The target was a bacterial methylated-DNA--[protein]-cysteine S-methyltransferase: MTEKPEKRNFFQDVYEVVEQIPAGRVTSYGAIASYLGSKGSARMVGWALIASHPAIKIPAHRVVNRIGMLTGSQHFDSPNAMQERLEQEGVKVENNQVVDFQKLFWDPAKELL

The starting binder was a nanobody, numbered sequentially along its chain: EVQLVESGGGVVQPGGSLRLSCAASGFTISSYTMYWYRQAAGIERELIASIFWGGDTYYVDSVKGRFTISRDNSENTMYLQMNSLRAEDTGLYYCARVRSHGSTGTYKSLEDLYYWGQGTLVTVSS

Predicted structure:
């Protein structure tokens, strides 16, 4: 018995997009969902990232919500893990939010053409 | 020093229940995401459930609805309640926490990624 092909394909598509986010840049759940079209939603993108465990080496820390909040941090190893990984790449975080979010924003619809 | 000790494994009939424990020392269990993995003979360890530091849980499809992960912060212990057990649930069950270098994305193997317990054996006889 295997998982439905549709669900497995969408999660894999999310991982492939996330792998392309450059260090020092961030994108949003919604931007990924928009890029992938009718295959899924921002909430499904979030679920795909929750399903990725640390052994899957994708830069999930570079995906934030539409206003730059680290809403995914609760699904990392510890409270500071997501922020620390972003800061190692030169992305400043204050009050759980990416500083200069608009400047650092990476839109897959624009960047992956 | 970080230590994880699993217990509660045993032999049960199909349809039975077991409750596994993972006693943690050397760190506060509620400050870290904790994992349950299992390993059947001849197969690599597979993730089955997580309890995130904030309290959310995740289950793989094969155990969803049958297994419940929880923790007791006052006892520094994580649990796995396993109901409706099947023959394919037979295996060695491990609890795990990511090592510090694993949080930064620097590791060579799954064994290097985590602190592991010794495991507790679950056998579901058909």
């Amino acid at each position: 018995m295997t998982e439905k092909p549709e669900k497995r394909n969408f999660f894999q598509d999310v991982y492939e997009v996330v792998e392309q986010i450059p260090a020092g840049r961030v994108t949003s759940y919604g931007a990924i969902a928009s890029y992938l079209g009718s295959k899924g939603s921002a909430r499904m993108v979030g679920w795909a990232l929750i399903a990725s465990h640390p052994a899957i080496k994708i830069p999930a820390h570079r995906v934030v919500n539409r206003i730059g909040m680290l809403t995914g941090s609760q699904h990392f190893d510890s409270p500071n893990a997501m922020q620390e990984r972003l800061e190692q790449e030169g992305v400043k975080v204050e009050n759980n939010q990416v500083v200069d979010f608009q400047k650092l924003f990476w839109d897959p619809a624009k960047e992956l053409l | 020093e970080v230590q994880l000790v699993e217990s509660g494994g045993g032999v049960v009939q199909p349809g039975g229940s077991l409750r596994l424990s993972c006693a943690a020392s050397g760190f506060t269990i509620s400050s870290y995401t904790m994992y349950w993995y299992r390993q059947a003979a001849g197969i690599e360890r597979e993730l089955i459930a997580s309890i995130f530091w904030g309290g959310d849980t995740y289950y793989v499809d094969s155990v969803k609805g049958r297994f419940t992960i929880s923790r007791d912060n006052s006892e520094n212990t994580m649990y796995l309640q396993m109901n409706s057990l099947r023959a394919e649930d037979t295996g060695l069950y491990y609890c795990a926490r990511v090592r510090s270098h694993g949080s930064t994305g620097t590791y060579k193997s799954l064994e290097d990624l985590y602190y592991w317990g010794q495991g507790t054996l679950v056998t579901v006889s058909s």

All structures and binding changes described here were computed predictions rather than measurements.

The first candidate carried Tyr107Met in the binder's CDR3, where the tyrosine had hydrogen-bonded to the backbone of target Pro54 and Ala55 and rested against Lys57. Set against the starting baseline, it was a weaker predicted binder. Methionine only grazed target Lys57, and although binder Lys108 gained a backbone hydrogen bond to that residue, this apparently did not repay the loss of the tyrosine's bonds.

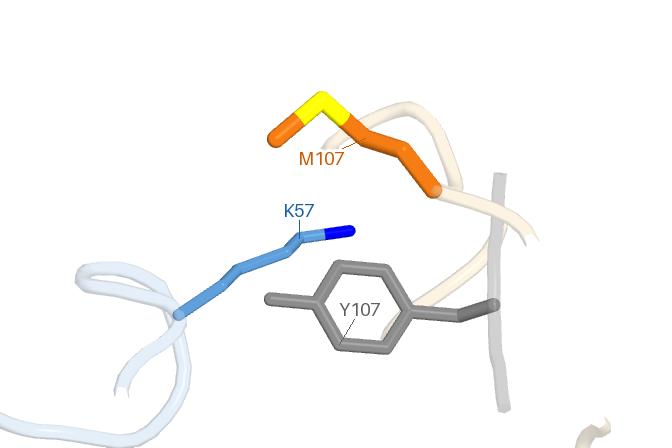
Tyr107Met beside target Lys57, with the old side chain overlaid in gray, the new one in orange and the target in blue. These views use one predicted model apiece and draw its polar contacts as dashes; a bond that most other predictions lack is treated as absent in the text.

The next candidate combined Thr33Ser in CDR1 with Gly102Pro and Thr106Arg in CDR3. Of the original residues, only Thr33 had held the target steadily, hydrogen-bonding to the backbone of Phe76 and Asp77. The computed result was weaker binding. Serine kept those bonds, proline brushed target Gln88, arginine found no steady partner, and binder Tyr35 lost contact with target Pro54. No single substitution could be blamed.

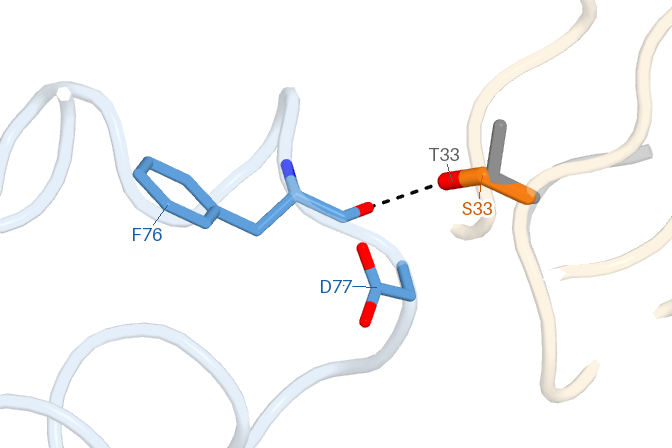
Thr33Ser with target Phe76 and Asp77.

Thr106Arg was then tried alone, replacing a threonine with no lasting target contact. Predicted binding strength was far lower than for the baseline, and the binder could not be placed reliably. Lost contacts did not explain this, though a long, charged side chain may have disturbed the CDR3 loop.

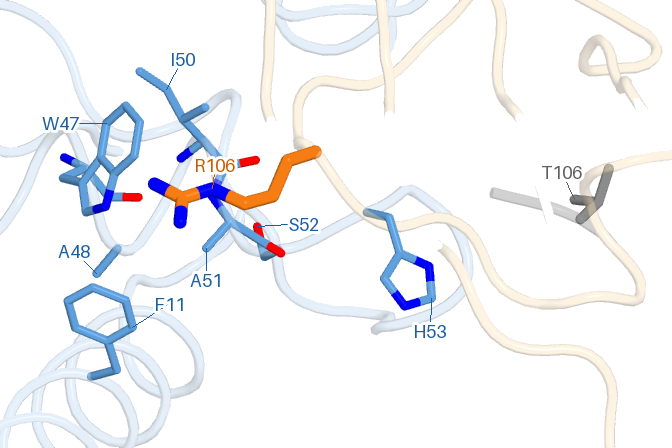
Thr106Arg laid onto the earlier pose, with target residues including Trp47, Ile50 and His53.

Thr33Arg came next, with Asp56Phe and Tyr58Ala in CDR2. Thr33 had gripped the target backbone, Asp56 had hydrogen-bonded to target His75, and Tyr58 had covered target Ile50 and Ala51. Once these were introduced, the modelled interaction weakened sharply, leaving no dependable pose. Crowding at position 33, a lost polar bond and a missing aromatic ring could each have contributed.

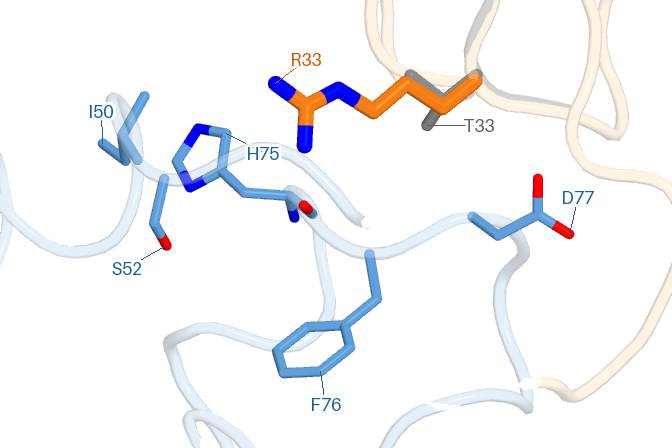
Thr33Arg laid onto the earlier pose, near target His75, Phe76 and Asp77.

Phe52Asn replaced a CDR2 ring that had lain against target Ile50 and His75. Compared with the baseline, this candidate was predicted to be a much weaker binder, and its position on the target was uncertain. A small, polar amide probably could not replace the broad hydrophobic face that phenylalanine offered those residues.

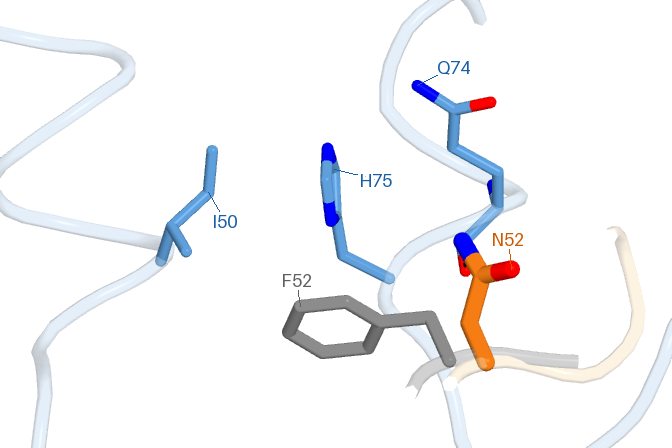
Phe52Asn with target Ile50, Gln74 and His75.

Another candidate joined Ser31Arg in CDR1 to Gly54Asn and Tyr58Leu in CDR2. Ser31 had skimmed target Asp77, Ser78 and Pro79, Gly54 had grazed target Gln74, and Tyr58 had contacted target Ile50 and Ala51. Computed binding was essentially unaltered. Arginine stayed peripheral, asparagine hydrogen-bonded to Gln74, and leucine held Ile50 but not Ala51. A small gain may have offset a small loss, and the baseline was retained.

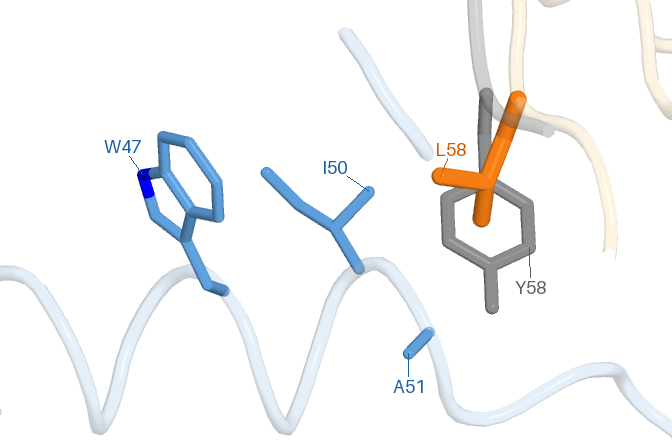
Tyr58Leu with target Trp47, Ile50 and Ala51.

Ser31Arg alone changed the serine at the fringe of target Asp77, Ser78 and Pro79. Predicted binding strength seemed level with the baseline. Arginine made the same glancing contacts and formed no salt bridge, a reminder that placing opposite charges near each other does not ensure that they pair.

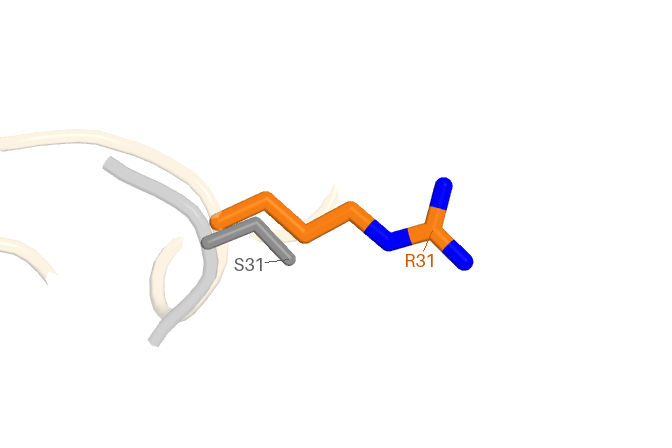
Ser31Arg, with no target residue close enough to be drawn.

Leu113Arg replaced a CDR3 leucine that had nestled against target Pro54 and Ala55. With it in place, the modelled interaction weakened. Arginine formed a salt bridge with target Asp77 but gave up the leucine's contacts. Binder Val98 also lost target Pro54, while framework Leu47 shifted from target His53 to Pro54. In this setting, the charge pair seemed not to cover the cost in nonpolar packing.

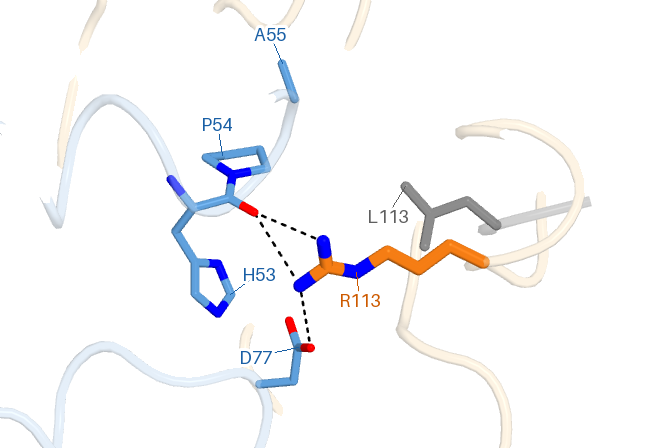
Leu113Arg with target His53, Pro54, Ala55 and Asp77.

Trp53Ile removed a CDR2 tryptophan that had hydrogen-bonded to the backbone of target Ser73, Phe76 and Ser78 and pressed against Ser73, Gln74, Ser78 and Pro79. Against the baseline, the candidate was a far weaker predicted binder, with no trustworthy pose. Isoleucine is hydrophobic too, but it lacks the flat ring and the side-chain hydrogen-bond donor that probably suited this target loop.

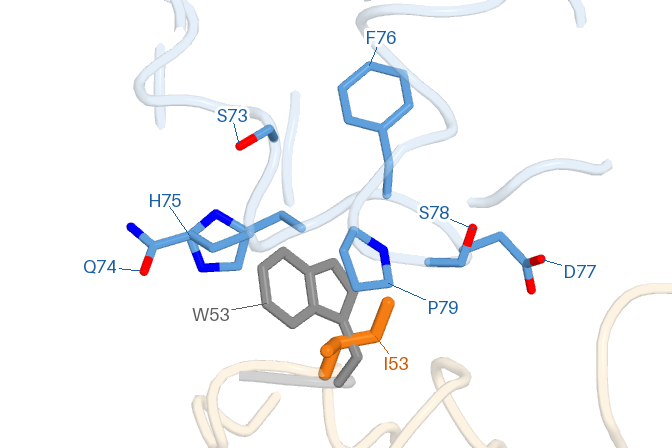
Trp53Ile laid onto the earlier pose, beside the target loop from Ser73 to Pro79.

Ser103Thr added a methyl group to a CDR3 residue that had only just reached target Asp77 and Arg85. The calculation gave about the same binding. Threonine lightly touched target Gln88 instead, and exchanging such marginal contacts appeared to matter little.

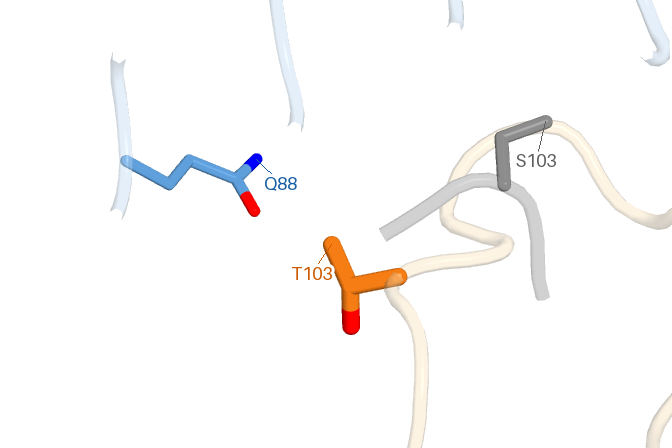
Ser103Thr near target Gln88, with the old binder laid onto the new pose.

Thr33Ser and Leu113Arg then returned alongside Thr104Gly in CDR3. Thr33 had bonded to target Phe76 and Asp77, Leu113 had rested on target Pro54 and Ala55, and Thr104 had brushed target Arg85 and Gln88. Predicted binding strength was higher than for the baseline, and all three substitutions were carried forward.

Serine preserved the backbone bonds, and glycine grazed Gln88. Arg113 now both paired with Asp77 and lay against Pro54, although it approached the like charge of Arg85. Binder Tyr35 and Val98 lost their contacts with target Pro54, and binder Trp53 lost its bond to target Phe76. Since Leu113Arg alone had been unfavorable, the smaller residues at 33 and 104 may have helped accommodate it, but their separate roles were unresolved.

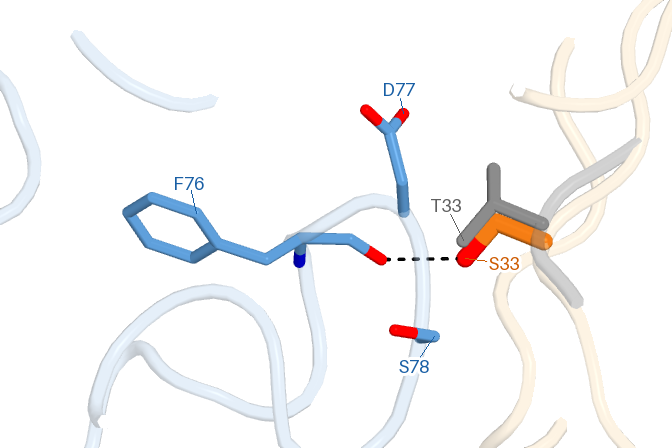
Thr33Ser with target Phe76, Asp77 and Ser78.

On this new baseline, His101Thr replaced a CDR3 histidine in faint contact with target Glu84. After the substitution, the modelled interaction persisted about unaltered. Threonine hydrogen-bonded to Glu84, perhaps gaining little over the bonds both groups could make with water. The baseline kept its histidine.

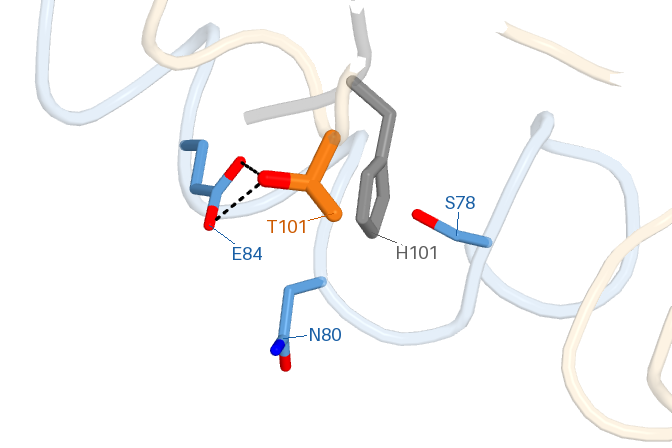
His101Thr with target Ser78, Asn80 and Glu84.

Ser33Gln, Phe52Gln and Gly102Tyr were tried together. Ser33 had bonded to target Phe76 and Asp77, Phe52 had covered target Ile50 and His75, and the Gly102 backbone had bonded to target Glu84 in this baseline. The candidate was a much weaker predicted binder and had no well-defined pose. Losing the ring at 52 echoed Phe52Asn, although added bulk at either other position could also have hurt.

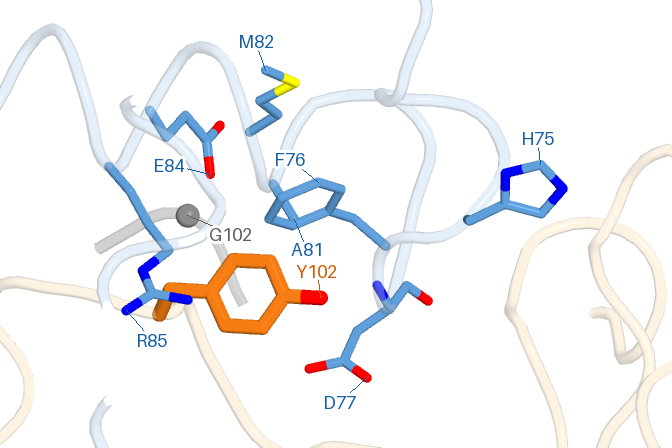
Gly102Tyr laid onto the earlier pose, with target residues including Asp77, Glu84 and Arg85.

The next candidate carried Gly54Tyr, Gly104Glu and Arg113Leu. The glycines had lightly touched target Gln74 and Gln88, respectively, while Arg113 had engaged target Pro54 and Asp77. Computed binding was far weaker, and no reliable arrangement emerged. Leucine could not keep the salt bridge, and large side chains in place of the glycines may have crowded the interface or restricted the loops.

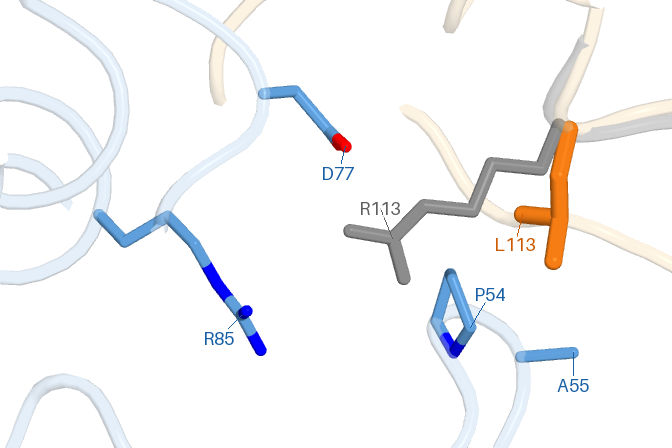
Arg113Leu laid onto the earlier pose, with target Pro54, Ala55, Asp77 and Arg85.

Gly102Pro was then made alone, at the glycine whose backbone had bonded to target Glu84. Predicted binding strength rose above that of the baseline, and this candidate took its place. The backbone bond moved to target Gln88, while binder Ser50, Phe52 and Tyr58 all gained contacts with target His53. Proline restricts backbone motion and may have favored a CDR3 shape that seated the whole binder better.

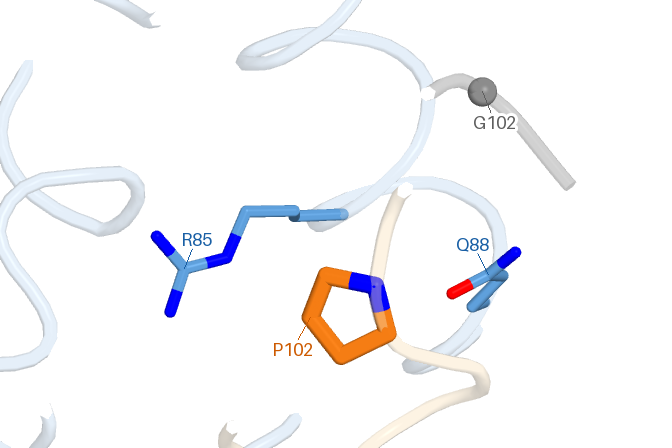
Gly102Pro near target Arg85 and Gln88, with the old binder laid onto the new pose.

Thr106Arg was revisited in this background, where the threonine still had no steady partner. Once it was introduced, the modelled interaction weakened. Arginine found no partner either, binder Tyr58 and Arg113 lost contacts with target His53, and Arg113 came close to the positive charge of target Arg85. As before, the harm seemed indirect, possibly transmitted through the loop's shape.

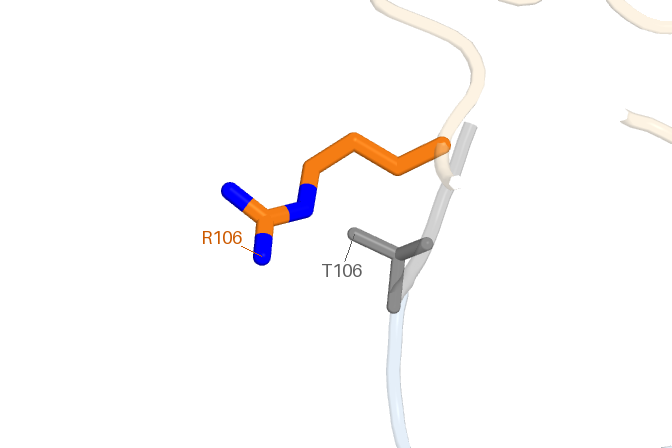
Thr106Arg with the old binder laid onto the new pose and no target residue near enough to draw.

Ser33Met replaced the serine that had sat against target Asp77 and bonded to the backbone there and at Phe76. Relative to the baseline, this was a far weaker predicted binder that could not be positioned with confidence. Methionine is longer and has no hydroxyl. Together with the candidates carrying arginine or glutamine here, it suggested a tight site suited to serine or threonine.

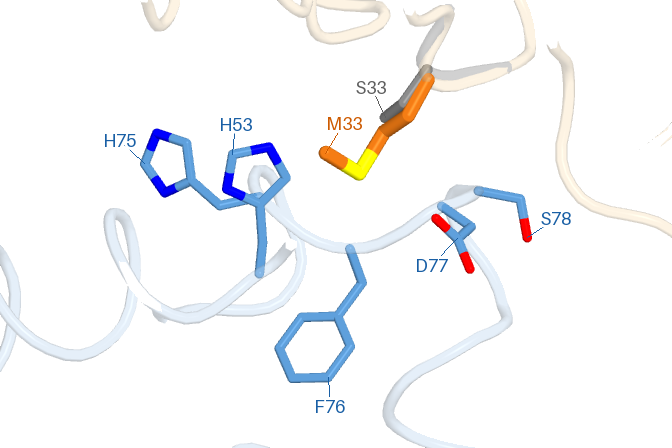
Ser33Met laid onto the earlier pose, with target residues including His75, Phe76 and Asp77.

His101Thr was tried again, now beside Pro102, with the histidine still only skimming target Glu84. The computed result was tighter binding, and the substitution was kept. Threonine hydrogen-bonded to Glu84 and this time also fitted against both Glu84 and Arg85 in the target helix. Binder Gly105 gained a backbone bond to target Arg85, while binder Tyr107 and Ser50 settled against target Ile56 and His53, respectively. Only Pro102 distinguished this candidate from the earlier His101Thr one, so the proline probably positioned the threonine to advantage.

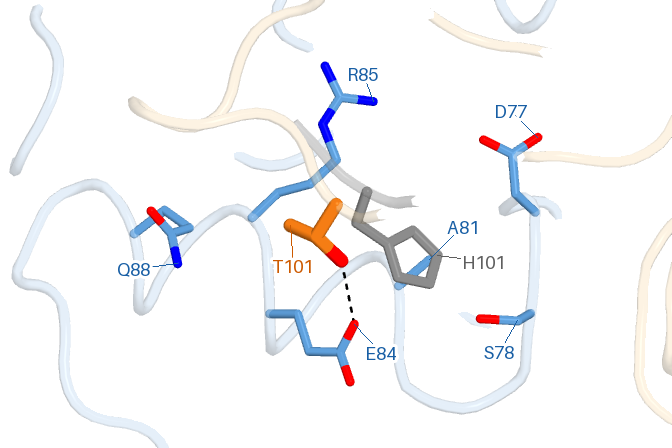
His101Thr with target residues including Ala81, Glu84, Arg85 and Gln88.

That candidate was the best overall, carrying Thr33Ser, His101Thr, Gly102Pro, Thr104Gly and Leu113Arg. Its interface was modelled with confidence, and its predicted binding was far stronger than that of the starting design.

Its sequence was: EVQLVESGGGVVQPGGSLRLSCAASGFTISSYSMYWYRQAAGIERELIASIFWGGDTYYVDSVKGRFTISRDNSENTMYLQMNSLRAEDTGLYYCARVRSTPSGGTYKSLEDRYYWGQGTLVTVSS

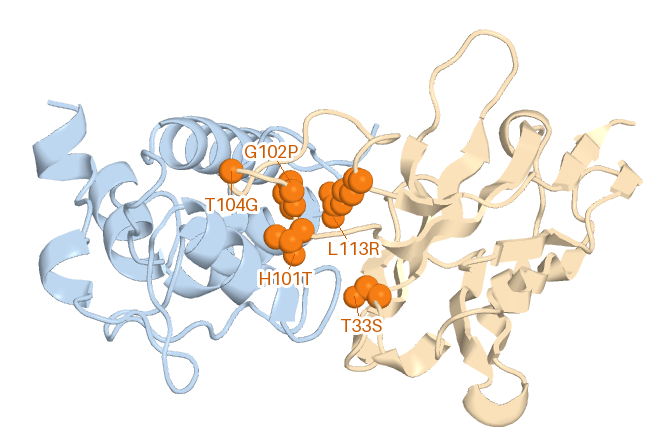
The final complex, with the target in pale blue, the binder in pale orange and side chains that differ from the start as orange spheres.

Taken together, the predictions favored a binder that held the target's Ser73 to Pro79 loop with large aromatics at binder positions 52 and 53 and a small hydroxyl-bearing residue at 33. In the best design, target Asp77 also received a hydrogen bond from binder Tyr35 and a salt bridge from Arg113, though that arginine was favored only in company with Ser33 and Gly104. Binder Tyr35, Ser50, Phe52 and Tyr58 gathered around target His53. Toward the target helix bearing Glu84, Arg85 and Gln88, the predictions preferred a rigid proline at binder position 102 paired with a compact, hydrogen-bonding threonine at 101.

They disfavored giving up the rings at binder positions 52, 53 or 107, placing a long side chain at 33, and putting arginine at 106, while the peripheral substitutions at 31 and 103 made little difference. New hydrogen bonds and salt bridges tended to accompany better predicted binding only when close packing came with them, so a substitution that did nothing in one background could be worth retesting after its neighbors changed.